# Reading a nanobody interface around an exposed tryptophan

## The tryptophan and its surroundings

The most distinctive feature of this site is a tryptophan in a surface loop of the target, a broad aromatic side chain that a binder can close around. The target is an acyl-CoA thioesterase from a Bdellovibrionales bacterium; enzymes of this family split acyl-CoA into a free fatty acid and coenzyme A. The binder is a nanobody, a single antibody domain that makes contact mainly through three loops, CDR1, CDR2 and CDR3.

Target sequence: MAQTYTEPYQVFLDDIDYWGVVSHHKWIAIFERLRTKAFAEPFKELLGAGFGLVVAGLTVSYKKPGIFNQKLTVEITPQSVGRASFEVKQVARDEKGEVLVEANVHLVYVDRAGRPVKVPDDARKRFLE

Starting nanobody: QVQLQESGGGLVQPGGSLRLSCIASGRTSGIYIMGWFRQVPGKERTFVSGIWLVNDYTYYVNSVKGRFTISRDRAKNTVYLQMNSLKPEDTAVYYCAARMELTDEDYWGQGTQVTVSS

Modelled complex:
Amino acid sequence: MAQTYTEPYQVFLDDIDYWGVVSHHKWIAIFERLRTKAFAEPFKELLGAGFGLVVAGLTVSYKKPGIFNQKLTVEITPQSVGRASFEVKQVARDEKGEVLVEANVHLVYVDRAGRPVKVPDDARKRFLE
Amino acid sequence: QVQLQESGGGLVQPGGSLRLSCIASGRTSGIYIMGWFRQVPGKERTFVSGIWLVNDYTYYVNSVKGRFTISRDRAKNTVYLQMNSLKPEDTAVYYCAARMELTDEDYWGQGTQVTVSS
């Protein structure tokens, strides 16, 4: 998964507020759904038996508004892996490739009690590959 | 506190033009978007056009694209709405608005009447 995972996204009416732009919190939800899709196959075994990935930190930069019916590309790119954590970068781009929003996401691997646990070696290797 | 003062409204014939101005004063350094809304009596206030102050990115509701242009003068803390090819449907009170970073608090002007009539 060391490569960028990319999907199309079309801005819909539920995404916008009364200024006609995508609400700040909607970008977080859009990025969350992308993470779910990107991790589904490569990390299927990590996410079983009550284990999971939780967001422990998030920074977001809003550079341009998203507007109704705009067609975007949303991306997730691996950055690094720690003992119990992953870092990813997520970006939303317009059709010209210009950045609308970007985020850095700190994910922690947890057991069913919510405690941080070591990322298995093969999952670490797959994330960096 | 941010204060917004609109001007430039009036009566114009269909096909005519008007230019609205909005001067922002007070604590303006935290404003990240300014724009225009309009309201017809008995209806909700609706978005018309906005400008992102960090990079002057502009955007419009579909019904005014190609006819209205938002712009600004950084030195004067002023935002303009150039309204061309005006239609009776554009008749409304036009409000200037500003949104503050961090809090997302919105500030509103008093409104200026635009009437498009034969």

Numbering simply counts along each chain. The structures and the binding verdicts here are all computed; nothing has been measured at the bench.

The tryptophan is the target's Trp19. In the starting model, the binder's Ile33, Phe37, Phe47, Ala97 and Arg99 pack against it, while the side chains of Tyr59 and Asp106 hydrogen-bond to it. Arg99 also forms a salt bridge with the target's Asp17. To one side, CDR2 lies over the target's Lys63, Lys64 and Pro65. To the other, CDR1 and CDR3 approach a short helical stretch containing His24 and His25. Each candidate below is compared with the current lead, which at first is the starting nanobody.

## The CDR1 floor, the CDR2 patch and the CDR3 loop

The first candidate carries Gly35Ser/Asp104Tyr. Gly35, in CDR1, only grazes the target's Trp19, and Asp104, in CDR3, only grazes His24. After these mutations, the predicted affinity for the target is lower, so the current lead stays. Neither new side chain is placed with confidence. Both are larger than what they replace, so crowding is a possible cause, but the pair cannot say which one matters.

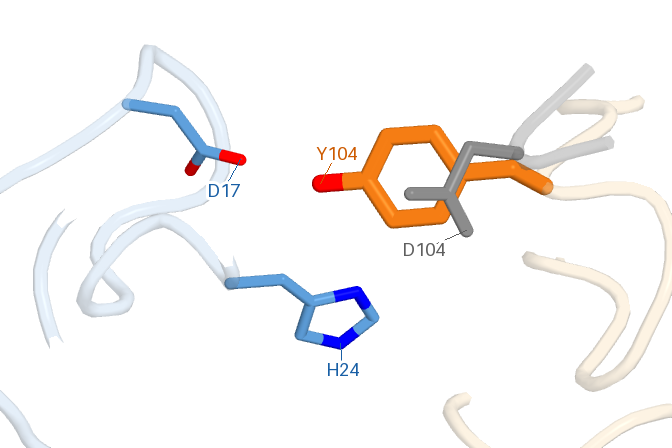
Close-up of Asp104Tyr, with the old side chain in gray, the new one in orange and the target's Asp17 and His24 in blue. Here and below, any dashes link polar atoms that lie close in one sampled model; only those that persist from model to model count as bonds in the text.

The next candidate is Trp52Tyr/Glu105Gln. Trp52, in CDR2, packs on the target's Pro65; Glu105, in CDR3, has no steady contact. Together, the mutations are predicted to strengthen binding to the target, and this candidate becomes the current lead. Tyr52 now packs on Tyr62, Lys63, Lys64 and Pro65, and the binder's Tyr32 also reaches Tyr62. A smaller aromatic ring with a polar hydroxyl may suit this mixed patch better, although Gln105, still without steady contact, cannot be ruled out as a contributor.

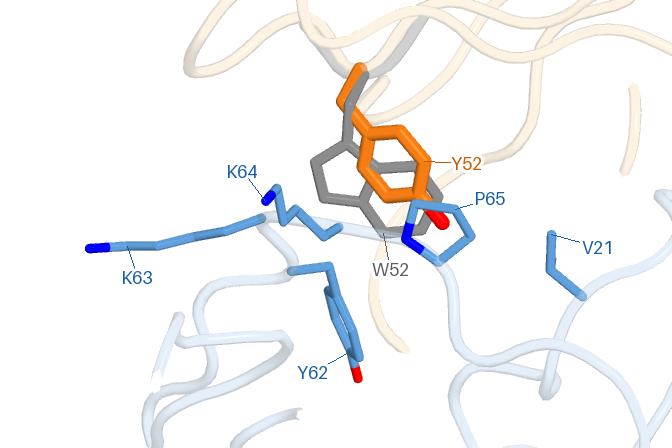
Close-up of Trp52Tyr, the old binder laid onto the new pose, with the target's Val21, Tyr62, Lys63, Lys64 and Pro65.

Ala98Asn changes a small CDR3 residue at the edge of the target's Trp19, where Ala98 makes only marginal contact. Against the target, the Ala98Asn variant is predicted to perform worse than the current lead, which is kept. Asn98 touches Trp19 as lightly as alanine did, so the contacts do not explain the loss.

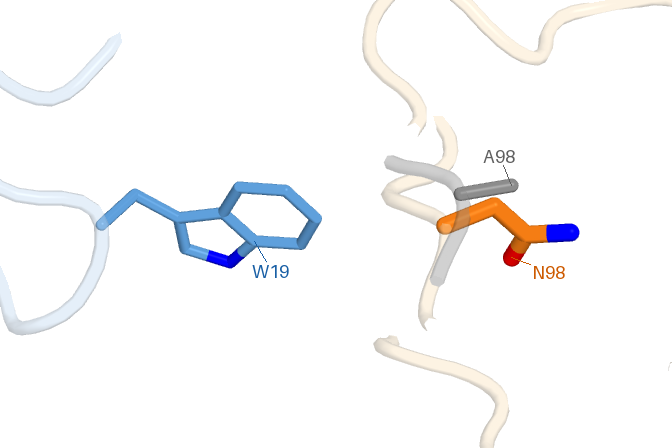
Close-up of Ala98Asn beside the target's Trp19.

Tyr52Lys returns to CDR2, where Tyr52 packs on the target's Tyr62, Lys63, Lys64 and Pro65. With lysine in place, the binder plausibly binds the target much worse, according to the model, and the mutation is dropped. Lys52 has no dependable position. It gives up the aromatic ring and brings a positive charge towards two target lysines, so lost packing and repulsion are both likely costs.

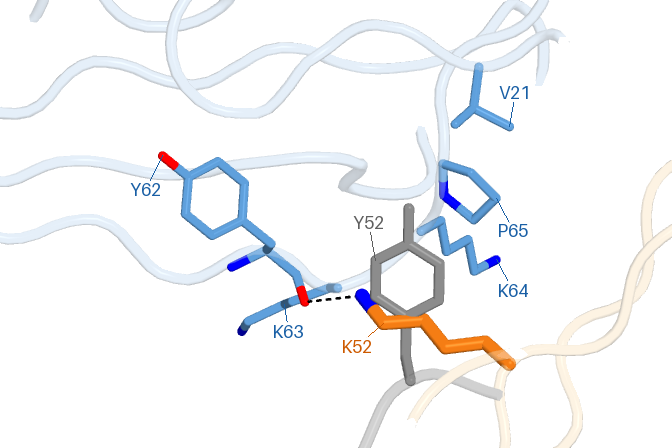
Close-up of Tyr52Lys with the target's Val21, Tyr62, Lys63, Lys64 and Pro65.

## The Asp17 and Trp19 corner, with CDR2 alongside

Arg99His alters the CDR3 residue that bridges to the target's Asp17 and packs on Trp19. Set against the current lead, the Arg99His variant is predicted to be a weaker binder of the target, and Arg99 is retained. His99 still packs on Trp19, but the salt bridge is gone. Losing that charge pairing is the likeliest reason, since the packing survives.

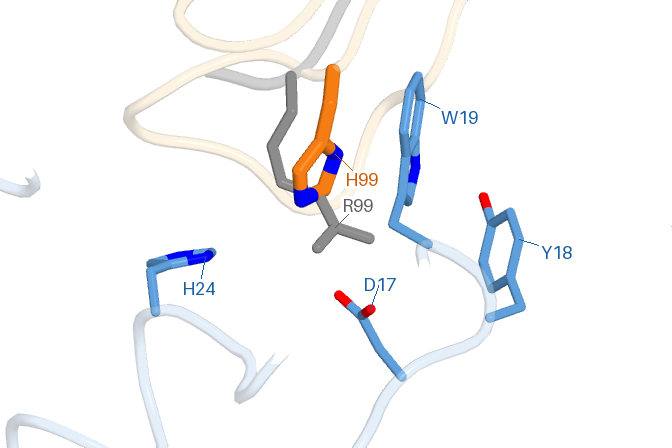
Close-up of Arg99His with the target's Asp17, Tyr18, Trp19 and His24.

Tyr52Ser tests a small polar residue where Tyr52 covers the target's Tyr62, Lys63, Lys64 and Pro65. Per the model, Tyr52Ser probably impairs recognition of the target, so Tyr52 remains. The position of Ser52 is uncertain. Serine brings no repulsive charge, yet it is too small to replace the tyrosine's packing surface, which probably accounts for the loss.

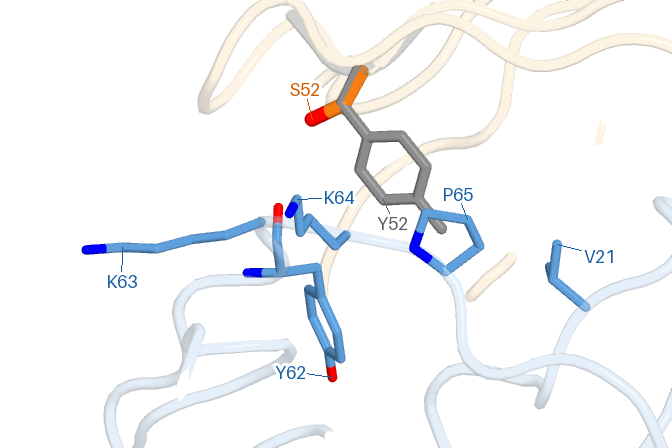
Close-up of Tyr52Ser, the variant laid onto the earlier design's pose, with the target's Val21, Tyr62, Lys63, Lys64 and Pro65.

Gly35Ser now appears alone, at the CDR1 glycine that brushes the target's Trp19. After Gly35Ser, the predicted affinity for the target is much lower, and the lead is unchanged. The model does not settle on a placement for Ser35. Glycine has no side chain beyond a hydrogen, so even a small addition may crowd the binder's close approach to Trp19.

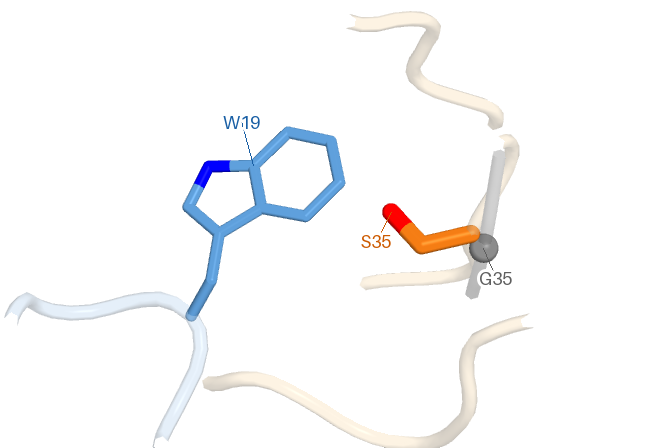
Close-up of Gly35Ser beside the target's Trp19.

## From CDR1 across to CDR2

Tyr32Met/Tyr59Arg replaces two aromatic residues. Tyr32, in CDR1, packs on the target's His24 and Tyr62; Tyr59, in CDR2, hydrogen-bonds to the backbone of Trp19 and packs on Val21 and Pro65. The double mutation is predicted to weaken binding to the target and is not carried forward. Neither replacement is reliably placed. Both tyrosines offer aromatic packing that methionine and arginine cannot copy, but the loss cannot be divided between them.

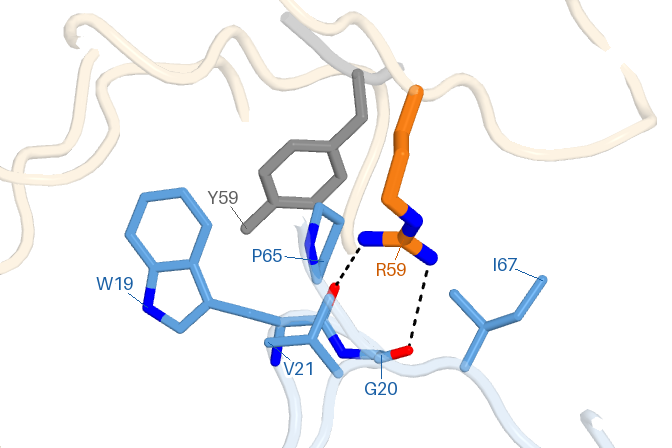
Close-up of Tyr59Arg with the target's Trp19, Gly20, Val21, Pro65 and Ile67.

Gly35Arg puts a long, charged side chain at the glycine that lightly touches the target's Trp19. Against the target, the Gly35Arg variant is predicted to perform far worse than the current lead, and glycine stays. Arg35 has no trustworthy pose. As with serine, added bulk at this tight spot is the probable problem, and the target's nearby Asp17 does not rescue the positive charge.

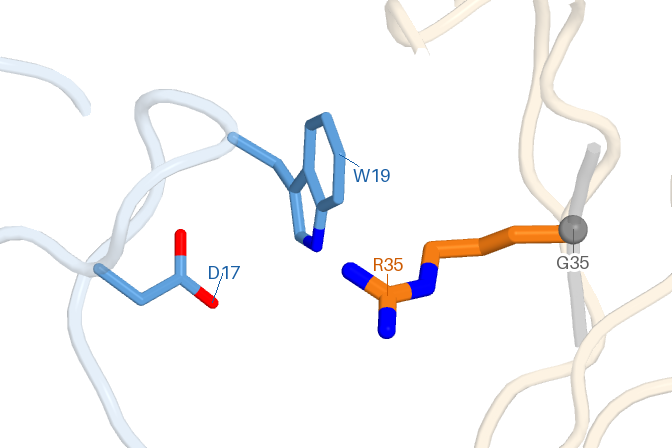
Close-up of Gly35Arg with the target's Asp17 and Trp19.

Tyr57Arg changes a CDR2 residue that packs on the target's Lys64 and Pro65. With arginine there, the binder plausibly binds the target worse, by the model's estimate, so Tyr57 is kept. Arg57 is not confidently positioned. The mutation removes an aromatic ring and sets a positive charge near target lysines, an unfavorable exchange on both counts.

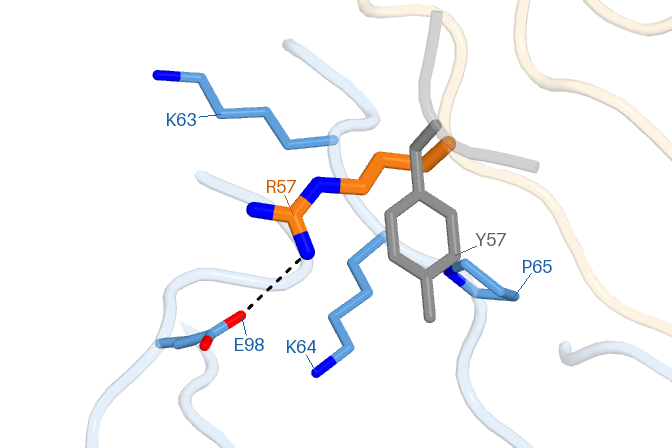
Close-up of Tyr57Arg with the target's Lys63, Lys64, Pro65 and Glu98.

Gly35Ala/Tyr52Phe makes two modest changes: a methyl group where Gly35 grazes the target's Trp19, and removal of the hydroxyl from Tyr52, which packs on Tyr62, Lys63, Lys64 and Pro65. Set against the current lead, this variant is predicted to be a weaker binder of the target, and neither mutation is kept. Ala35 actually packs on Trp19, while Phe52 keeps all its neighbors except Lys63. The added bulk, the missing hydroxyl or both could be responsible.

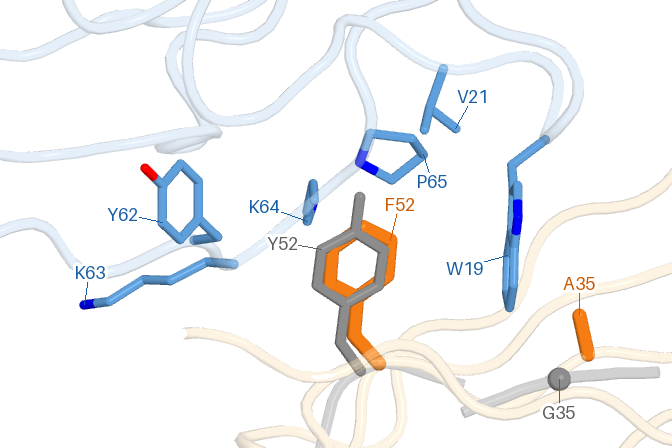
Close-up of Tyr52Phe and Gly35Ala with the target's Trp19, Val21, Tyr62, Lys63, Lys64 and Pro65.

Tyr52Glu offers a negative charge to the lysines that Tyr52 covers along with the target's Tyr62 and Pro65. Per the model, Tyr52Glu probably impairs recognition of the target, and the lead holds. Glu52 lacks a confident pose. Opposite charge alone apparently does not compensate for the lost aromatic packing.

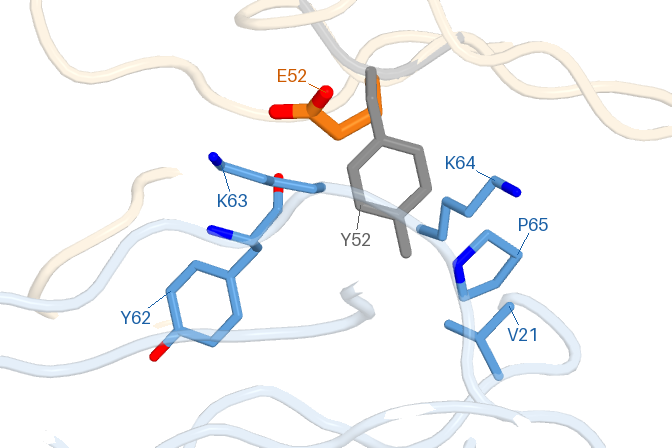
Close-up of Tyr52Glu, the variant laid onto the earlier design's pose, with the target's Val21, Tyr62, Lys63, Lys64 and Pro65.

## The CDR3 tip, the histidines and the neighboring loops

Met100Asp lies in CDR3, where Met100 makes only glancing contact with the target's His24. After Met100Asp, the predicted affinity for the target is higher, and the mutation enters the current lead. Asp100 touches His24 just as lightly, so contacts explain little. An acidic residue may simply suit the polar surroundings better than a greasy one.

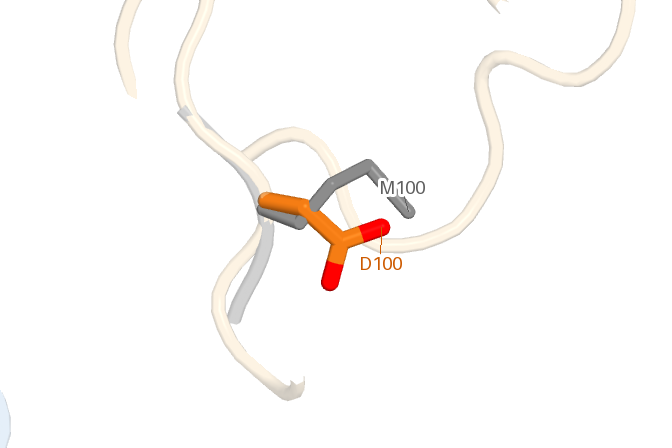
Close-up of Met100Asp, with no target residue close enough to be drawn.

Tyr52Met/Asp104Glu pairs a CDR2 change with one in CDR3. Tyr52 packs on the target's Tyr62, Lys63, Lys64 and Pro65; Asp104 hydrogen-bonds to His24 and packs on it. The pair is predicted to weaken binding to the target, so both are set aside. Glu104 gains hydrogen bonds to His25 and to the backbone of His24 and His25, and packs on Ser23 and His24. Met52, however, keeps only Tyr62 and Pro65, and the binder's Val54 loses Lys63. The lost CDR2 packing may outweigh the CDR3 gains, though the two effects are not separated.

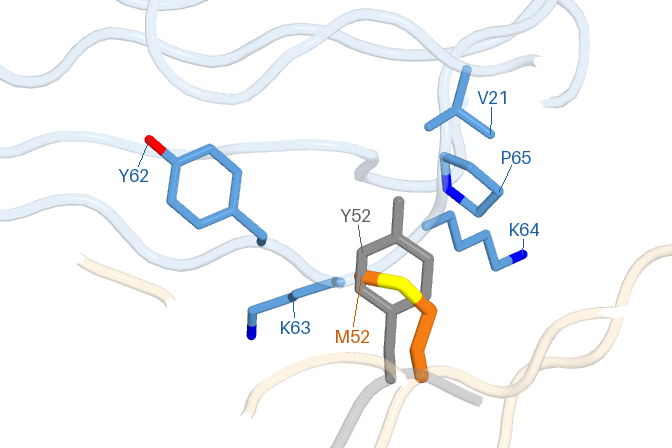
Close-up of Tyr52Met with the target's Val21, Tyr62, Lys63, Lys64 and Pro65.

Ile33Leu alters a CDR1 residue packed on the target's Trp19. Against the target, the Ile33Leu variant is predicted to perform better than the current lead, and takes its place. Leu33 still packs on Trp19. Around it, Tyr32 gains a hydrogen bond to His24 and Arg99 packs on His24, while Asp104 loses its packing there. Leucine is just as hydrophobic but differently shaped, which may let its neighbors settle more favorably.

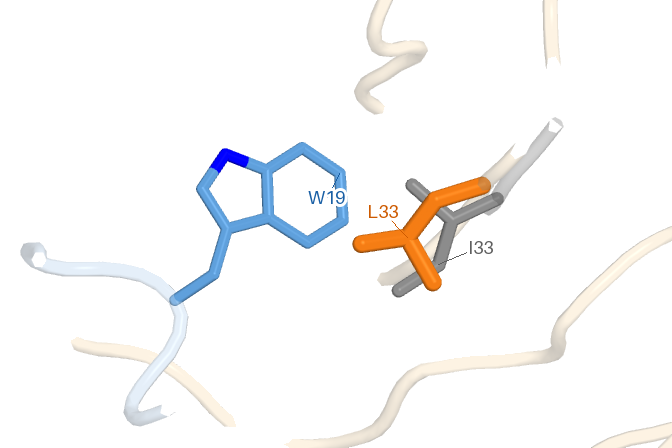
Close-up of Ile33Leu beside the target's Trp19.

Leu102Asp changes a CDR3 residue with no steady target contact. With aspartate in place, the binder plausibly binds the target better, according to the model, and the mutation joins the lead. Asp102 makes no steady contact either, but Tyr32 gains a hydrogen bond to the backbone of His24. How the two are linked is unclear; an exposed position may simply favor a charged residue over a greasy one.

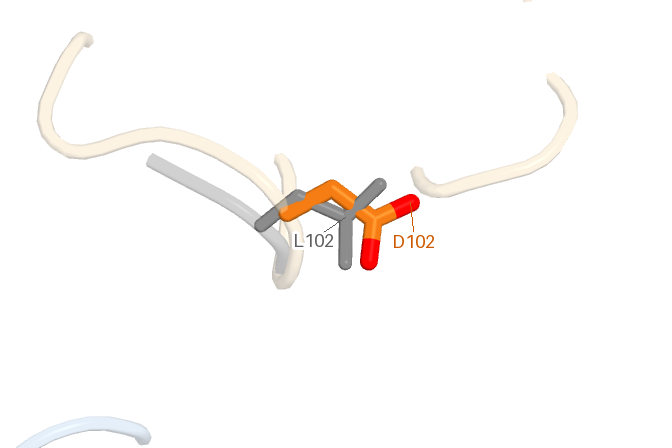
Close-up of Leu102Asp, with no target residue close enough to be drawn.

## The finished interface

The last candidate is the overall best, and is predicted to bind far better than the starting nanobody. It carries Ile33Leu, Trp52Tyr, Met100Asp, Leu102Asp and Glu105Gln.

Final nanobody: QVQLQESGGGLVQPGGSLRLSCIASGRTSGIYLMGWFRQVPGKERTFVSGIYLVNDYTYYVNSVKGRFTISRDRAKNTVYLQMNSLKPEDTAVYYCAARDEDTDQDYWGQGTQVTVSS

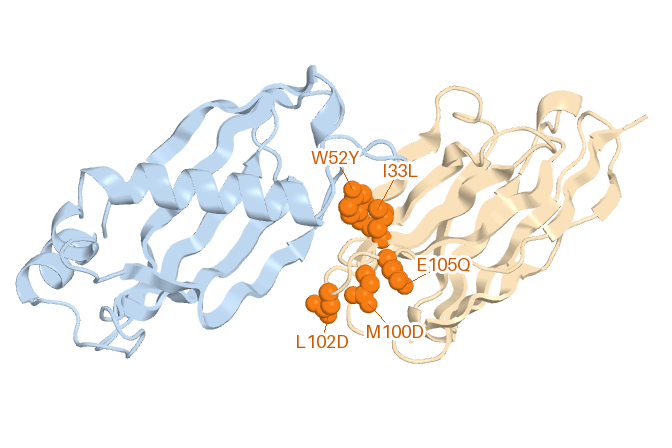
The whole final complex, with the target in pale blue, the binder in pale orange and the side chains that differ from the start as orange spheres.

## What this target wants from a binder

The predictions favor a snug, hydrophobic enclosure of the target's Trp19. Leucine does better than isoleucine at position 33, and position 35 should stay glycine: serine and arginine each cost a great deal alone, and alanine appears only in a losing pair. Arg99 should keep its positive charge for Asp17.

Over the target's Tyr62, Lys63, Lys64 and Pro65, position 52 favors tyrosine. Lysine, serine and glutamate all lose on their own; methionine and phenylalanine lose in pairs, and tyrosine's advantage over tryptophan arrives alongside Glu105Gln. Tyr57 also looks worth keeping, and positive charge near these lysines is best avoided. Tyr32 and Tyr59 make useful modelled contacts, but they were changed only together.

Near His24 and His25, the predictions favor aspartate at positions 100 and 102 over the original hydrophobic residues, even though direct side-chain contacts do not explain why. Ala98 is better left small than changed to asparagine. Asn55 and Asp106 also hydrogen-bond to the target in the final model, but no mutation tests them, so their importance remains an inference.